Designing a minibinder for 2'-deoxynucleoside 5'-phosphate N-hydrolase 1

The target was 2'-deoxynucleoside 5'-phosphate N-hydrolase 1 from the Microgenomates group.

Target sequence: MKSKKFTVFIAGVMQGSKTEGIHSQDYRTEITNILNKHLKNVEVVDPDKTDPDRLNYNFEQSKKMFFDYCAVAGKVDLLISFLPIASMGSSIEMWNAYQANIPIFTITPMPQNWVIKLLSKEVFSDLEDFDKRVLKILNNYFK

Starting binder: HHHHHRNLTPEERERDREMMKLLRSLRDFIRRLIKDEGKEPSAEEIAALRQSIRELQAMIDDLAAEQ

This is the structural model for those sequences.
């Protein structure tokens, strides 16, 4: 039985411009709320909370931020990837987690995508599906 | 090719090398998917995989130019 916190990294499409800011952040909050509803002792690592000013980062700052998150993604208990569209950045994070034997749960309308299909332990069609099925699936993989 | 001789710290240079290793490992994995299989990907899947290789190679080339 685990008495320590279960750590989850949220990967997904990051905001690249101010026109995308609000909609992209909502999924991270929703995933966190869903996890807290189903799990008692979870710690969520969320890049949006750590680097809220990232839209103003220059190239080197953005590169450093990305490398730091890749490193964290290889050290968590679970990676959750939110992919409404394809993202090479998210694919790289998933690849790093996969090589570190970190299970990946992916929320996406594209279950046939090669990266998603091959790297994901589970695929959920949307946040509603994730909410409905995640507890049973987590119990299957982590108890 | 574009050579910027920035003032990279030793830590930044090592981080770039580790990122290049990661990108190359993913590129090589995708290459094997295209060539490998009892069950071959569709033409559509192969095209997507080749596009992914081109994107990864461009990222690798950019990082390599900084070394």
């Amino acid at each position: 039985m685990k008495s320590k916190k279960f750590t989850v990294f949220i990967a997904g499409v990051m905001q690249g411009s101010k026109t995308e800011g609000i909609h992209s952040q909502d999924y991270r909050t929703e995933i966190t709320n869903i996890l807290n509803k189903h799990l008692k002792n979870v710690e969520v690592v969320d890049p949006d909370k750590t680097d809220p000013d990232r839209l103003n980062y220059n190239f080197e700052q953005s590169k450093k931020m990305f490398f730091d998150y890749c490193a964290v993604a290889g050290k968590v208990d679970l990676l959750i990837s939110f992919l409404p569209i394809a993202s090479m950045g998210s694919s790289i994070e998933m690849w790093n987690a996969y090589q570190a034997n970190i299970p990946i749960f992916t929320i996406t309308p594209m279950p046939q995508n090669w990266v998603i299909k091959l790297l994901s332990k589970e695929v959920f069609s949307d946040l509603e599906d994730f909410d409905k099925r995640v507890l049973k699936i987590l119990n299957n993989y982590f108890k | 090719h574009h050579h910027h001789h920035r003032n990279l710290t030793p830590e930044e240079r090592e981080r770039d090398r580790e990122m290049m290793k990661l990108l190359r490992s993913l590129r090589d994995f995708i290459r094997r998917l295209i060539k490998d299989e009892g069950k071959e990907p569709s033409a559509e899947e192969i095209a997507a995989l080749r596009q992914s290789i081109r994107e990864l190679q461009a990222m690798i080339d950019d990082l390599a130019a900084e070394q």

Every structure and outcome below was predicted by a model, and none was checked by experiment.

1. With R to Q at position 15 and L to M at position 22, the binder's predicted affinity fell sharply. In helix 1, R15 had lain against target K64 and F67, despite sharing the lysine's charge, and L22 against target I92, W95 and N96. The candidate could not be placed reliably, so neither the shorter glutamine nor the more flexible methionine could be singled out. The starting design remained the incumbent.

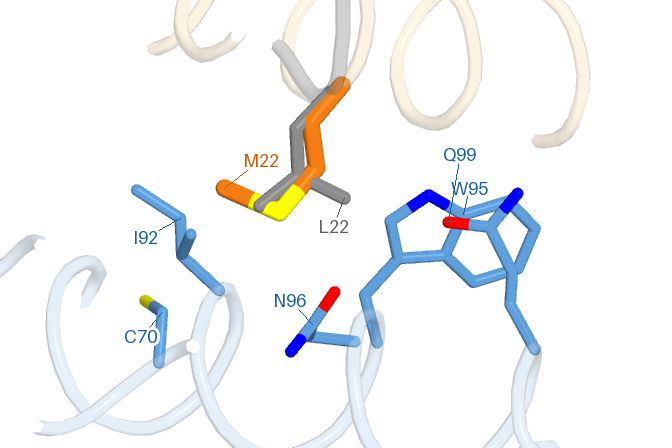
L to M at position 22 near target I92, W95 and N96, with the old side chain gray, the new one orange and target residues blue. In every panel, a dashed line is a polar contact in that particular model; the text follows the consensus of the predictions, so the two can differ.

2. I'd call R to Q at position 6 with L to W at position 26 a heavy loser for predicted binding. Binder R6, in a loop, had formed a salt bridge with target E60, and L26, in helix 1, had rested on target I92 and W95. No dependable pose emerged. Glutamine removed the charge and tryptophan may have been too bulky, but their effects were not separated.

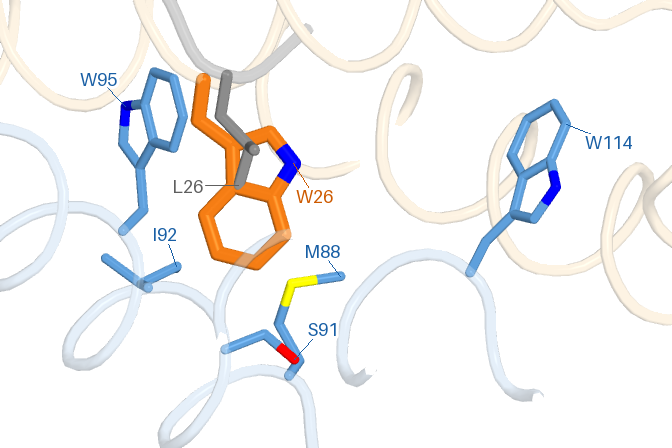
L to W at position 26, with target S91, I92 and W95.

3. Under D to F at position 16, modelled binding was much worse. Binder D16, in helix 1, had made a salt bridge with target K63, and its replacement left the binding arrangement uncertain. Because this change came alone, it suggested that the site suited a small acid better than a large, uncharged ring.

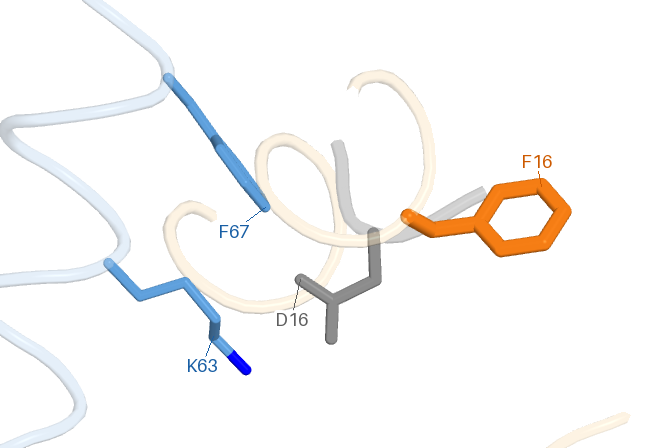
D to F at position 16, overlaid on the earlier pose, with target K63 and F67.

4. Summed up briefly, E to Y at position 55 was far worse for predicted binding. Binder E55, in helix 2, had only grazed target M88, and the candidate had no trustworthy pose. So faint a contact did not explain so large a loss.

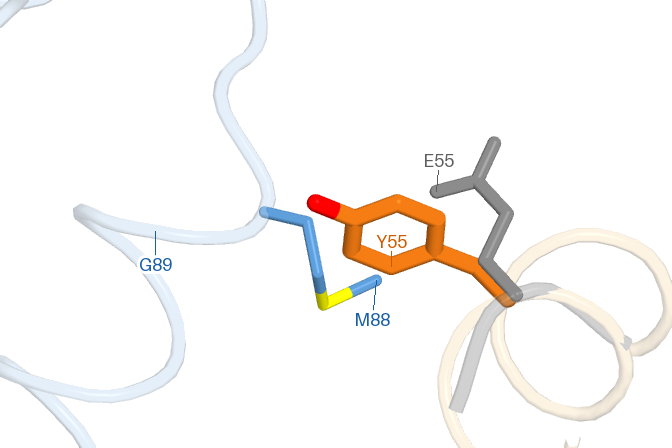
E to Y at position 55, overlaid on the earlier pose, with target M88 and G89.

5. The candidate with L to I at position 49 and E to I at position 55 was predicted to bind far more loosely than the incumbent. In helix 2, L49 had leaned on target W114, while E55 lay at the fringe of target M88. The model found no convincing placement. Isoleucine branches close to the backbone and suits helices less well, which may have mattered at either site.

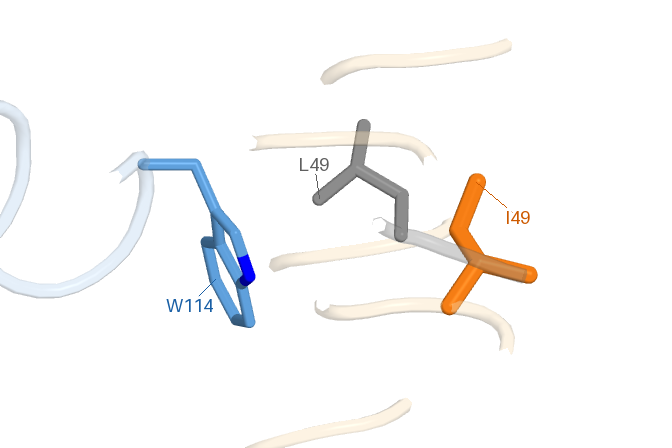
L to I at position 49, overlaid on the earlier pose, with target W114.

6. Introduced together, D to W at position 16 and L to I at position 33 were a major setback for computed binding. Tryptophan could not supply the salt bridge to target K63, and isoleucine reshaped a helix 1 side chain that had met target W114 and L118. The pose was unresolved. The result echoed candidate 3, although the change at 33 may have contributed.

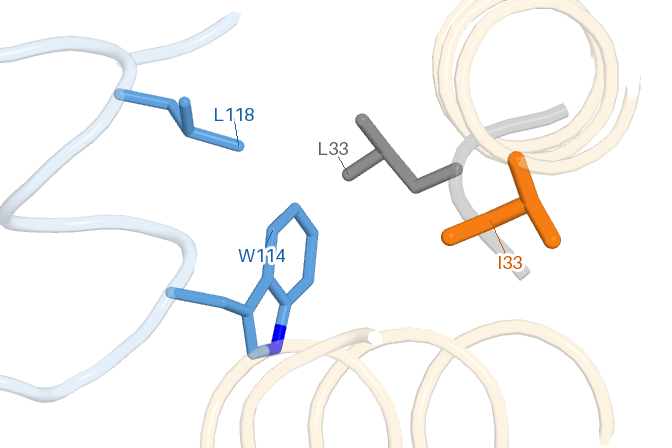
L to I at position 33, overlaid on the earlier pose, with target W114 and L118.

7. When the binder carried M to L at position 19 and L to V at position 22, its predicted affinity fell, though less steeply than in the preceding candidates. In helix 1, M19 had reached target F66 and F67, and L22 target I92, W95 and N96. No firm pose was obtained. Both replacements were hydrophobic but shorter, hinting that reach mattered in at least one place.

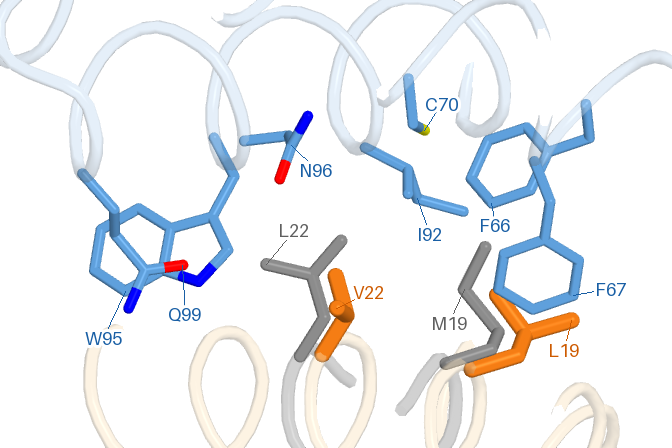
M to L at position 19 and L to V at position 22, with target F66, F67, I92 and W95.

8. I'd call L to F at position 26 with F to E at position 29 a winner for predicted binding. Binder F26 kept the leucine's contacts with target I92 and W95 and added S91 and L119. One turn along helix 1, E29 still touched target W95 but gave up L118. The new ring plausibly filled a hydrophobic hollow more completely, though this pair alone could not prove it. Both changes entered the incumbent.

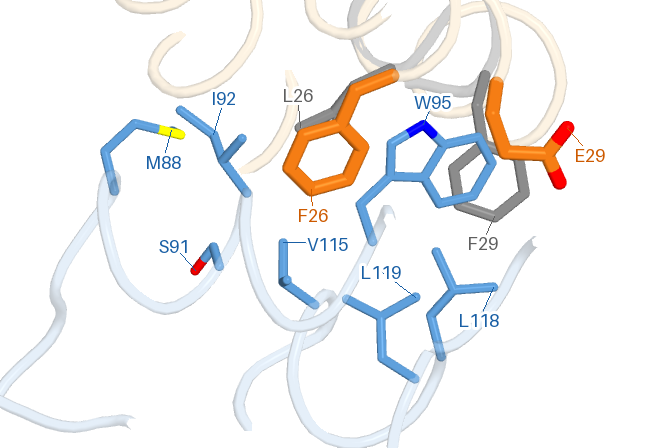
L to F at position 26 and F to E at position 29, with target S91, I92, W95, L118 and L119.

9. Under S to L at position 25 and E to Y at position 55, predicted binding was far worse. Binder S25, in helix 1, had hydrogen-bonded to target W95 and Q99, which a leucine side chain cannot do. The candidate had no reliable placement. However, Y55 had already been damaging alone, so the serine's importance remained open.

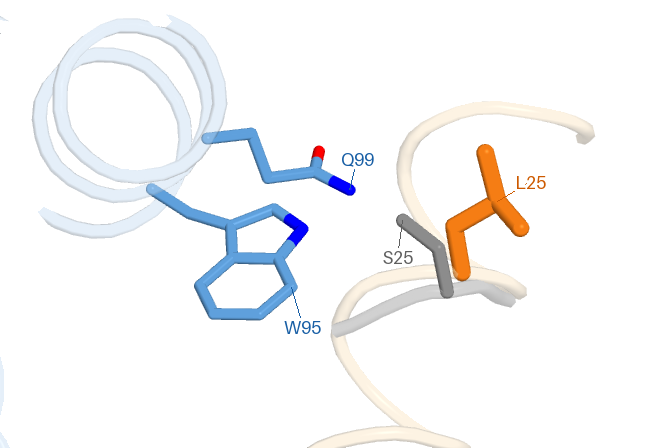
S to L at position 25, with target W95 and Q99.

10. My short verdict on L to M at position 23 with E to A at position 45 was a much worse binding prediction. Binder L23, in helix 1, had touched target I92. E45, in helix 2, had lain against target W114 and formed a salt bridge with K117. The new pose was uncertain. Alanine lacked both the reach and the charge, a possible cause, but the methionine could not be excluded.

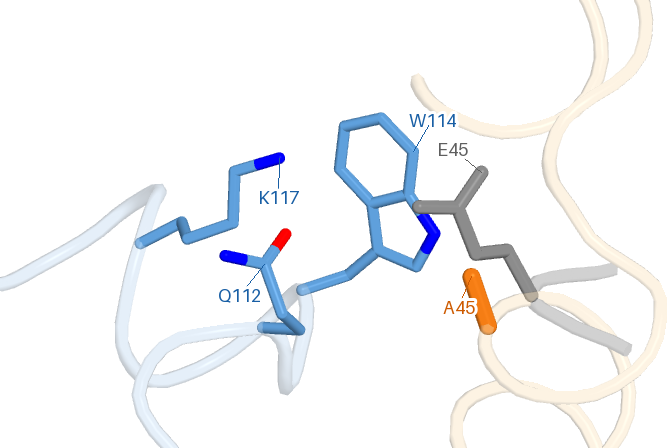
E to A at position 45, with target Q112, W114 and K117.

11. With R to M at position 15 and M to I at position 19, the binder was expected to hold far more loosely than the incumbent. Both original residues had contacted target F67, with R15 also meeting K64 and M19 meeting F66. No credible pose remained. Long side chains may have suited this aromatic patch, but neither position was ever changed alone.

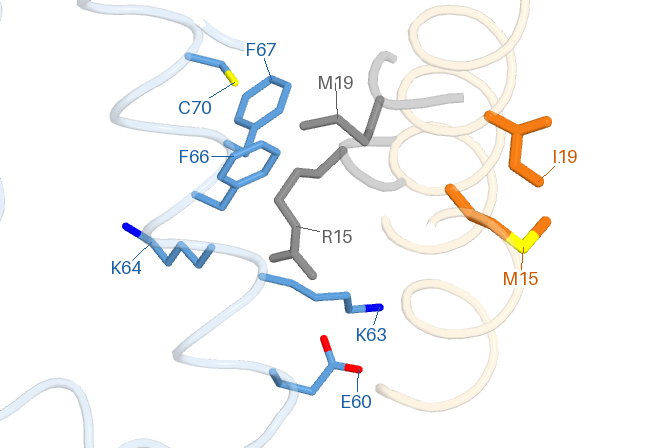
R to M at position 15 and M to I at position 19, overlaid on the earlier pose, with target K64, F66 and F67.

12. Introduced into the incumbent, L to Q at position 22 and E to I at position 29 were a severe setback for predicted binding. Binder L22 and E29 had both rested on target W95, and L22 also on I92 and N96. The model could not settle on a placement. A polar amide probably suited that largely nonpolar surface poorly, though I29 could have shared the blame.

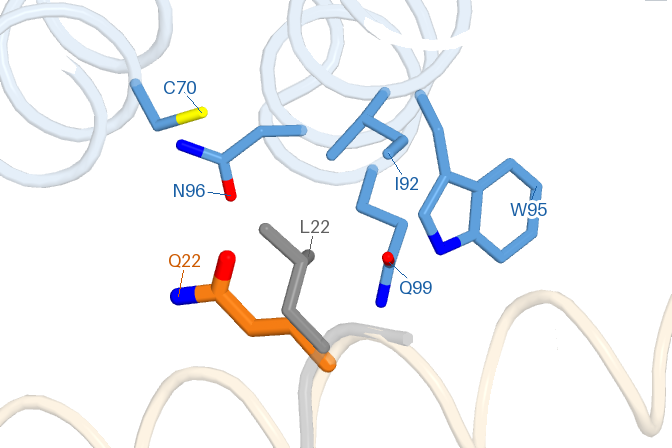
L to Q at position 22, overlaid on the earlier pose, with target I92, W95 and N96.

13. Once the binder carried E to R at position 37 and P to V at position 41, its predicted affinity rose. Position 37, in helix 1, had no consistent target contact before or after. In the loop between the helices, P41 had merely brushed target W114, whereas V41 sat against it. That nonpolar contact offered one explanation, although the charge reversal might have helped indirectly. Both changes were carried forward.

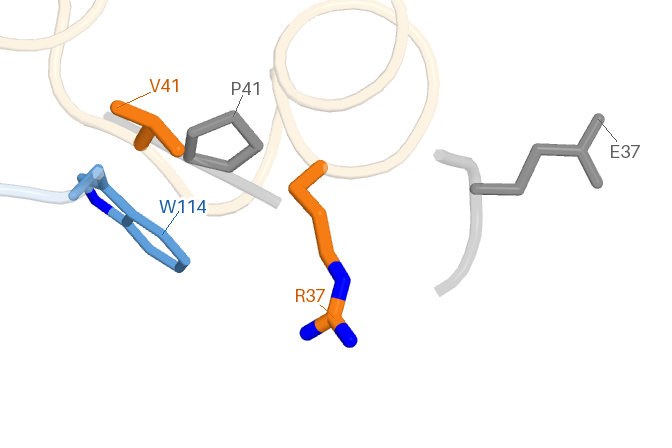
E to R at position 37 and P to V at position 41, with target W114.

14. I'd call L to V at position 8 with F to L at position 26 a heavy loser for modelled binding. Binder L26 retained target I92 and W95 but lost the phenylalanine's contacts with S91, V115 and L119. Loop position 8 lost only a glancing contact with target E60, and binder R6's salt bridge to E60 also disappeared. Read with candidate 8, this pointed to F26 as valuable, without isolating it.

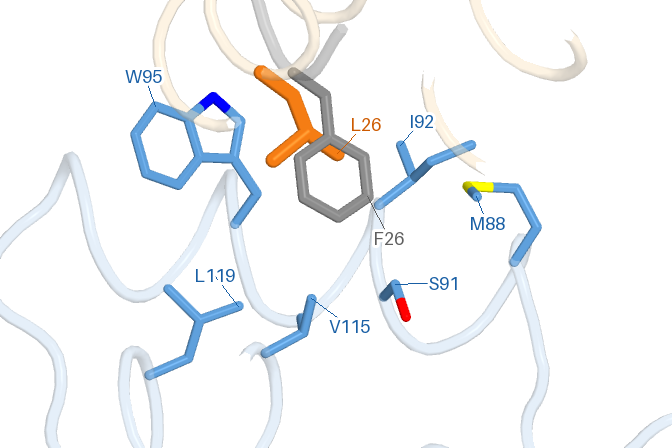
F to L at position 26, with target S91, I92, W95, V115 and L119.

15. Under V to M at position 41, predicted binding was better. Methionine, like valine, lay against target W114, and now binder R37 and E40 did too, while binder S25 gained a hydrogen bond to target Q99. The longer, flexible side chain may have let this end of the binder settle around the tryptophan. R6's salt bridge with target E60 was lost, so it appeared dispensable. This candidate became the incumbent.

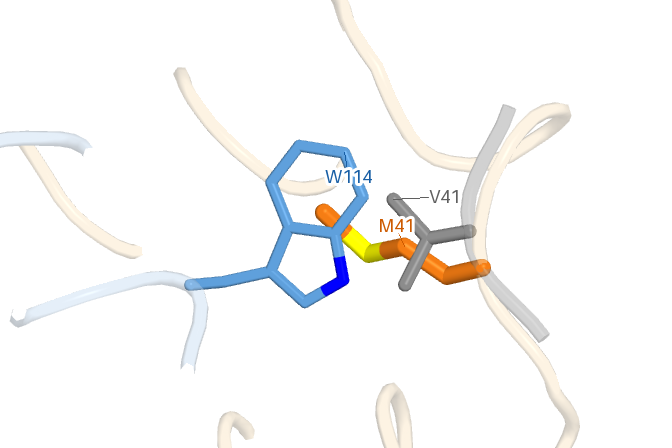
V to M at position 41, with target W114.

16. In a word, E to F at position 29 with A to P at position 43 was neutral for predicted binding. Binder F29 added target L118 and L119 to its W95 contact, and binder L33 gained L118. However, binder F26 lost target L119, and R15 lost K64. Position 43, in helix 2, made no lasting contact either way. Gains and losses may have cancelled, and the incumbent stayed.

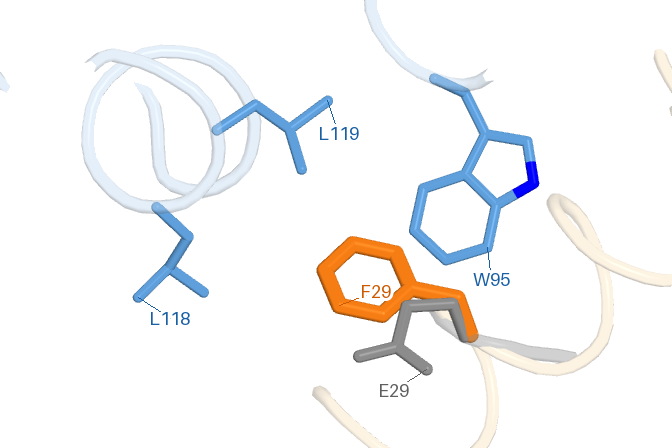
E to F at position 29, with target W95, L118 and L119.

17. The candidate with F to Q at position 26 and E to Y at position 55 was predicted to bind far more loosely than the incumbent. Polar glutamine replaced the ring that had met target S91, I92, W95, V115 and L119, and no secure pose was found. Lost hydrophobic packing was a plausible cause, but the already unfavorable Y55, near target M88, confounded the comparison.

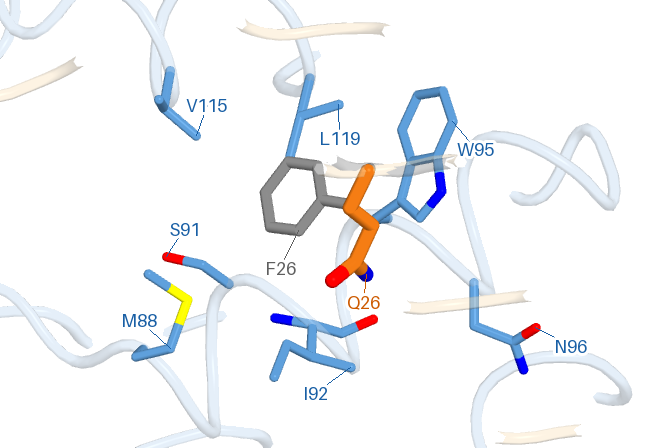
F to Q at position 26, overlaid on the earlier pose, with target I92, W95, V115 and L119.

The best design was candidate 15, with a confidently modelled interface and far better predicted binding than the start. It carried L to F at position 26, F to E at 29, E to R at 37 and P to M at 41.

Final binder: HHHHHRNLTPEERERDREMMKLLRSFRDEIRRLIKDRGKEMSAEEIAALRQSIRELQAMIDDLAAEQ

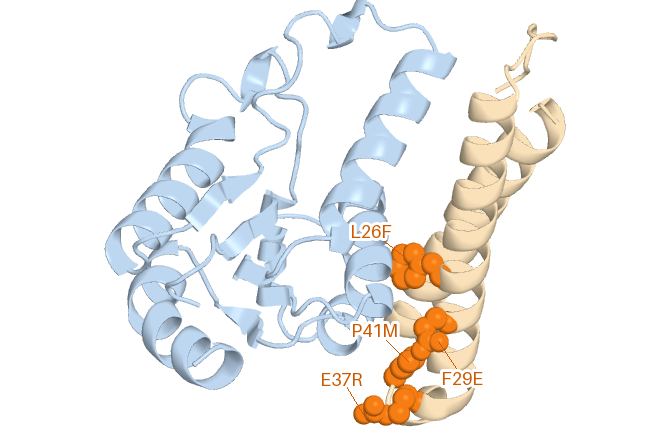
The final complex, with the target pale blue, the binder pale orange and side chains that differ from the start as orange spheres.

The predictions favored a hydrophobic center over target I92 and W95, with phenylalanine at binder position 26 reaching toward V115 and L119. Around it, the best design kept leucines at 22, 23 and 56, methionine at 59, and a hydrogen-bonding serine at 25. Binder M19 and R15 covered target F67. Target W114 provided a second anchor, favoring methionine at binder position 41, supported by L33, R37, E40, E45 and L49. Target K63 was paired with binder acids at 16 and 66.

The predictions most directly discouraged phenylalanine at binder position 16 and tyrosine at 55. Paired changes also cautioned against leucine, glutamine or tryptophan at 26, and against replacing R15, M19 or L22, even with similar side chains. Extra hydrophobic contact at 29 brought no evident predicted gain.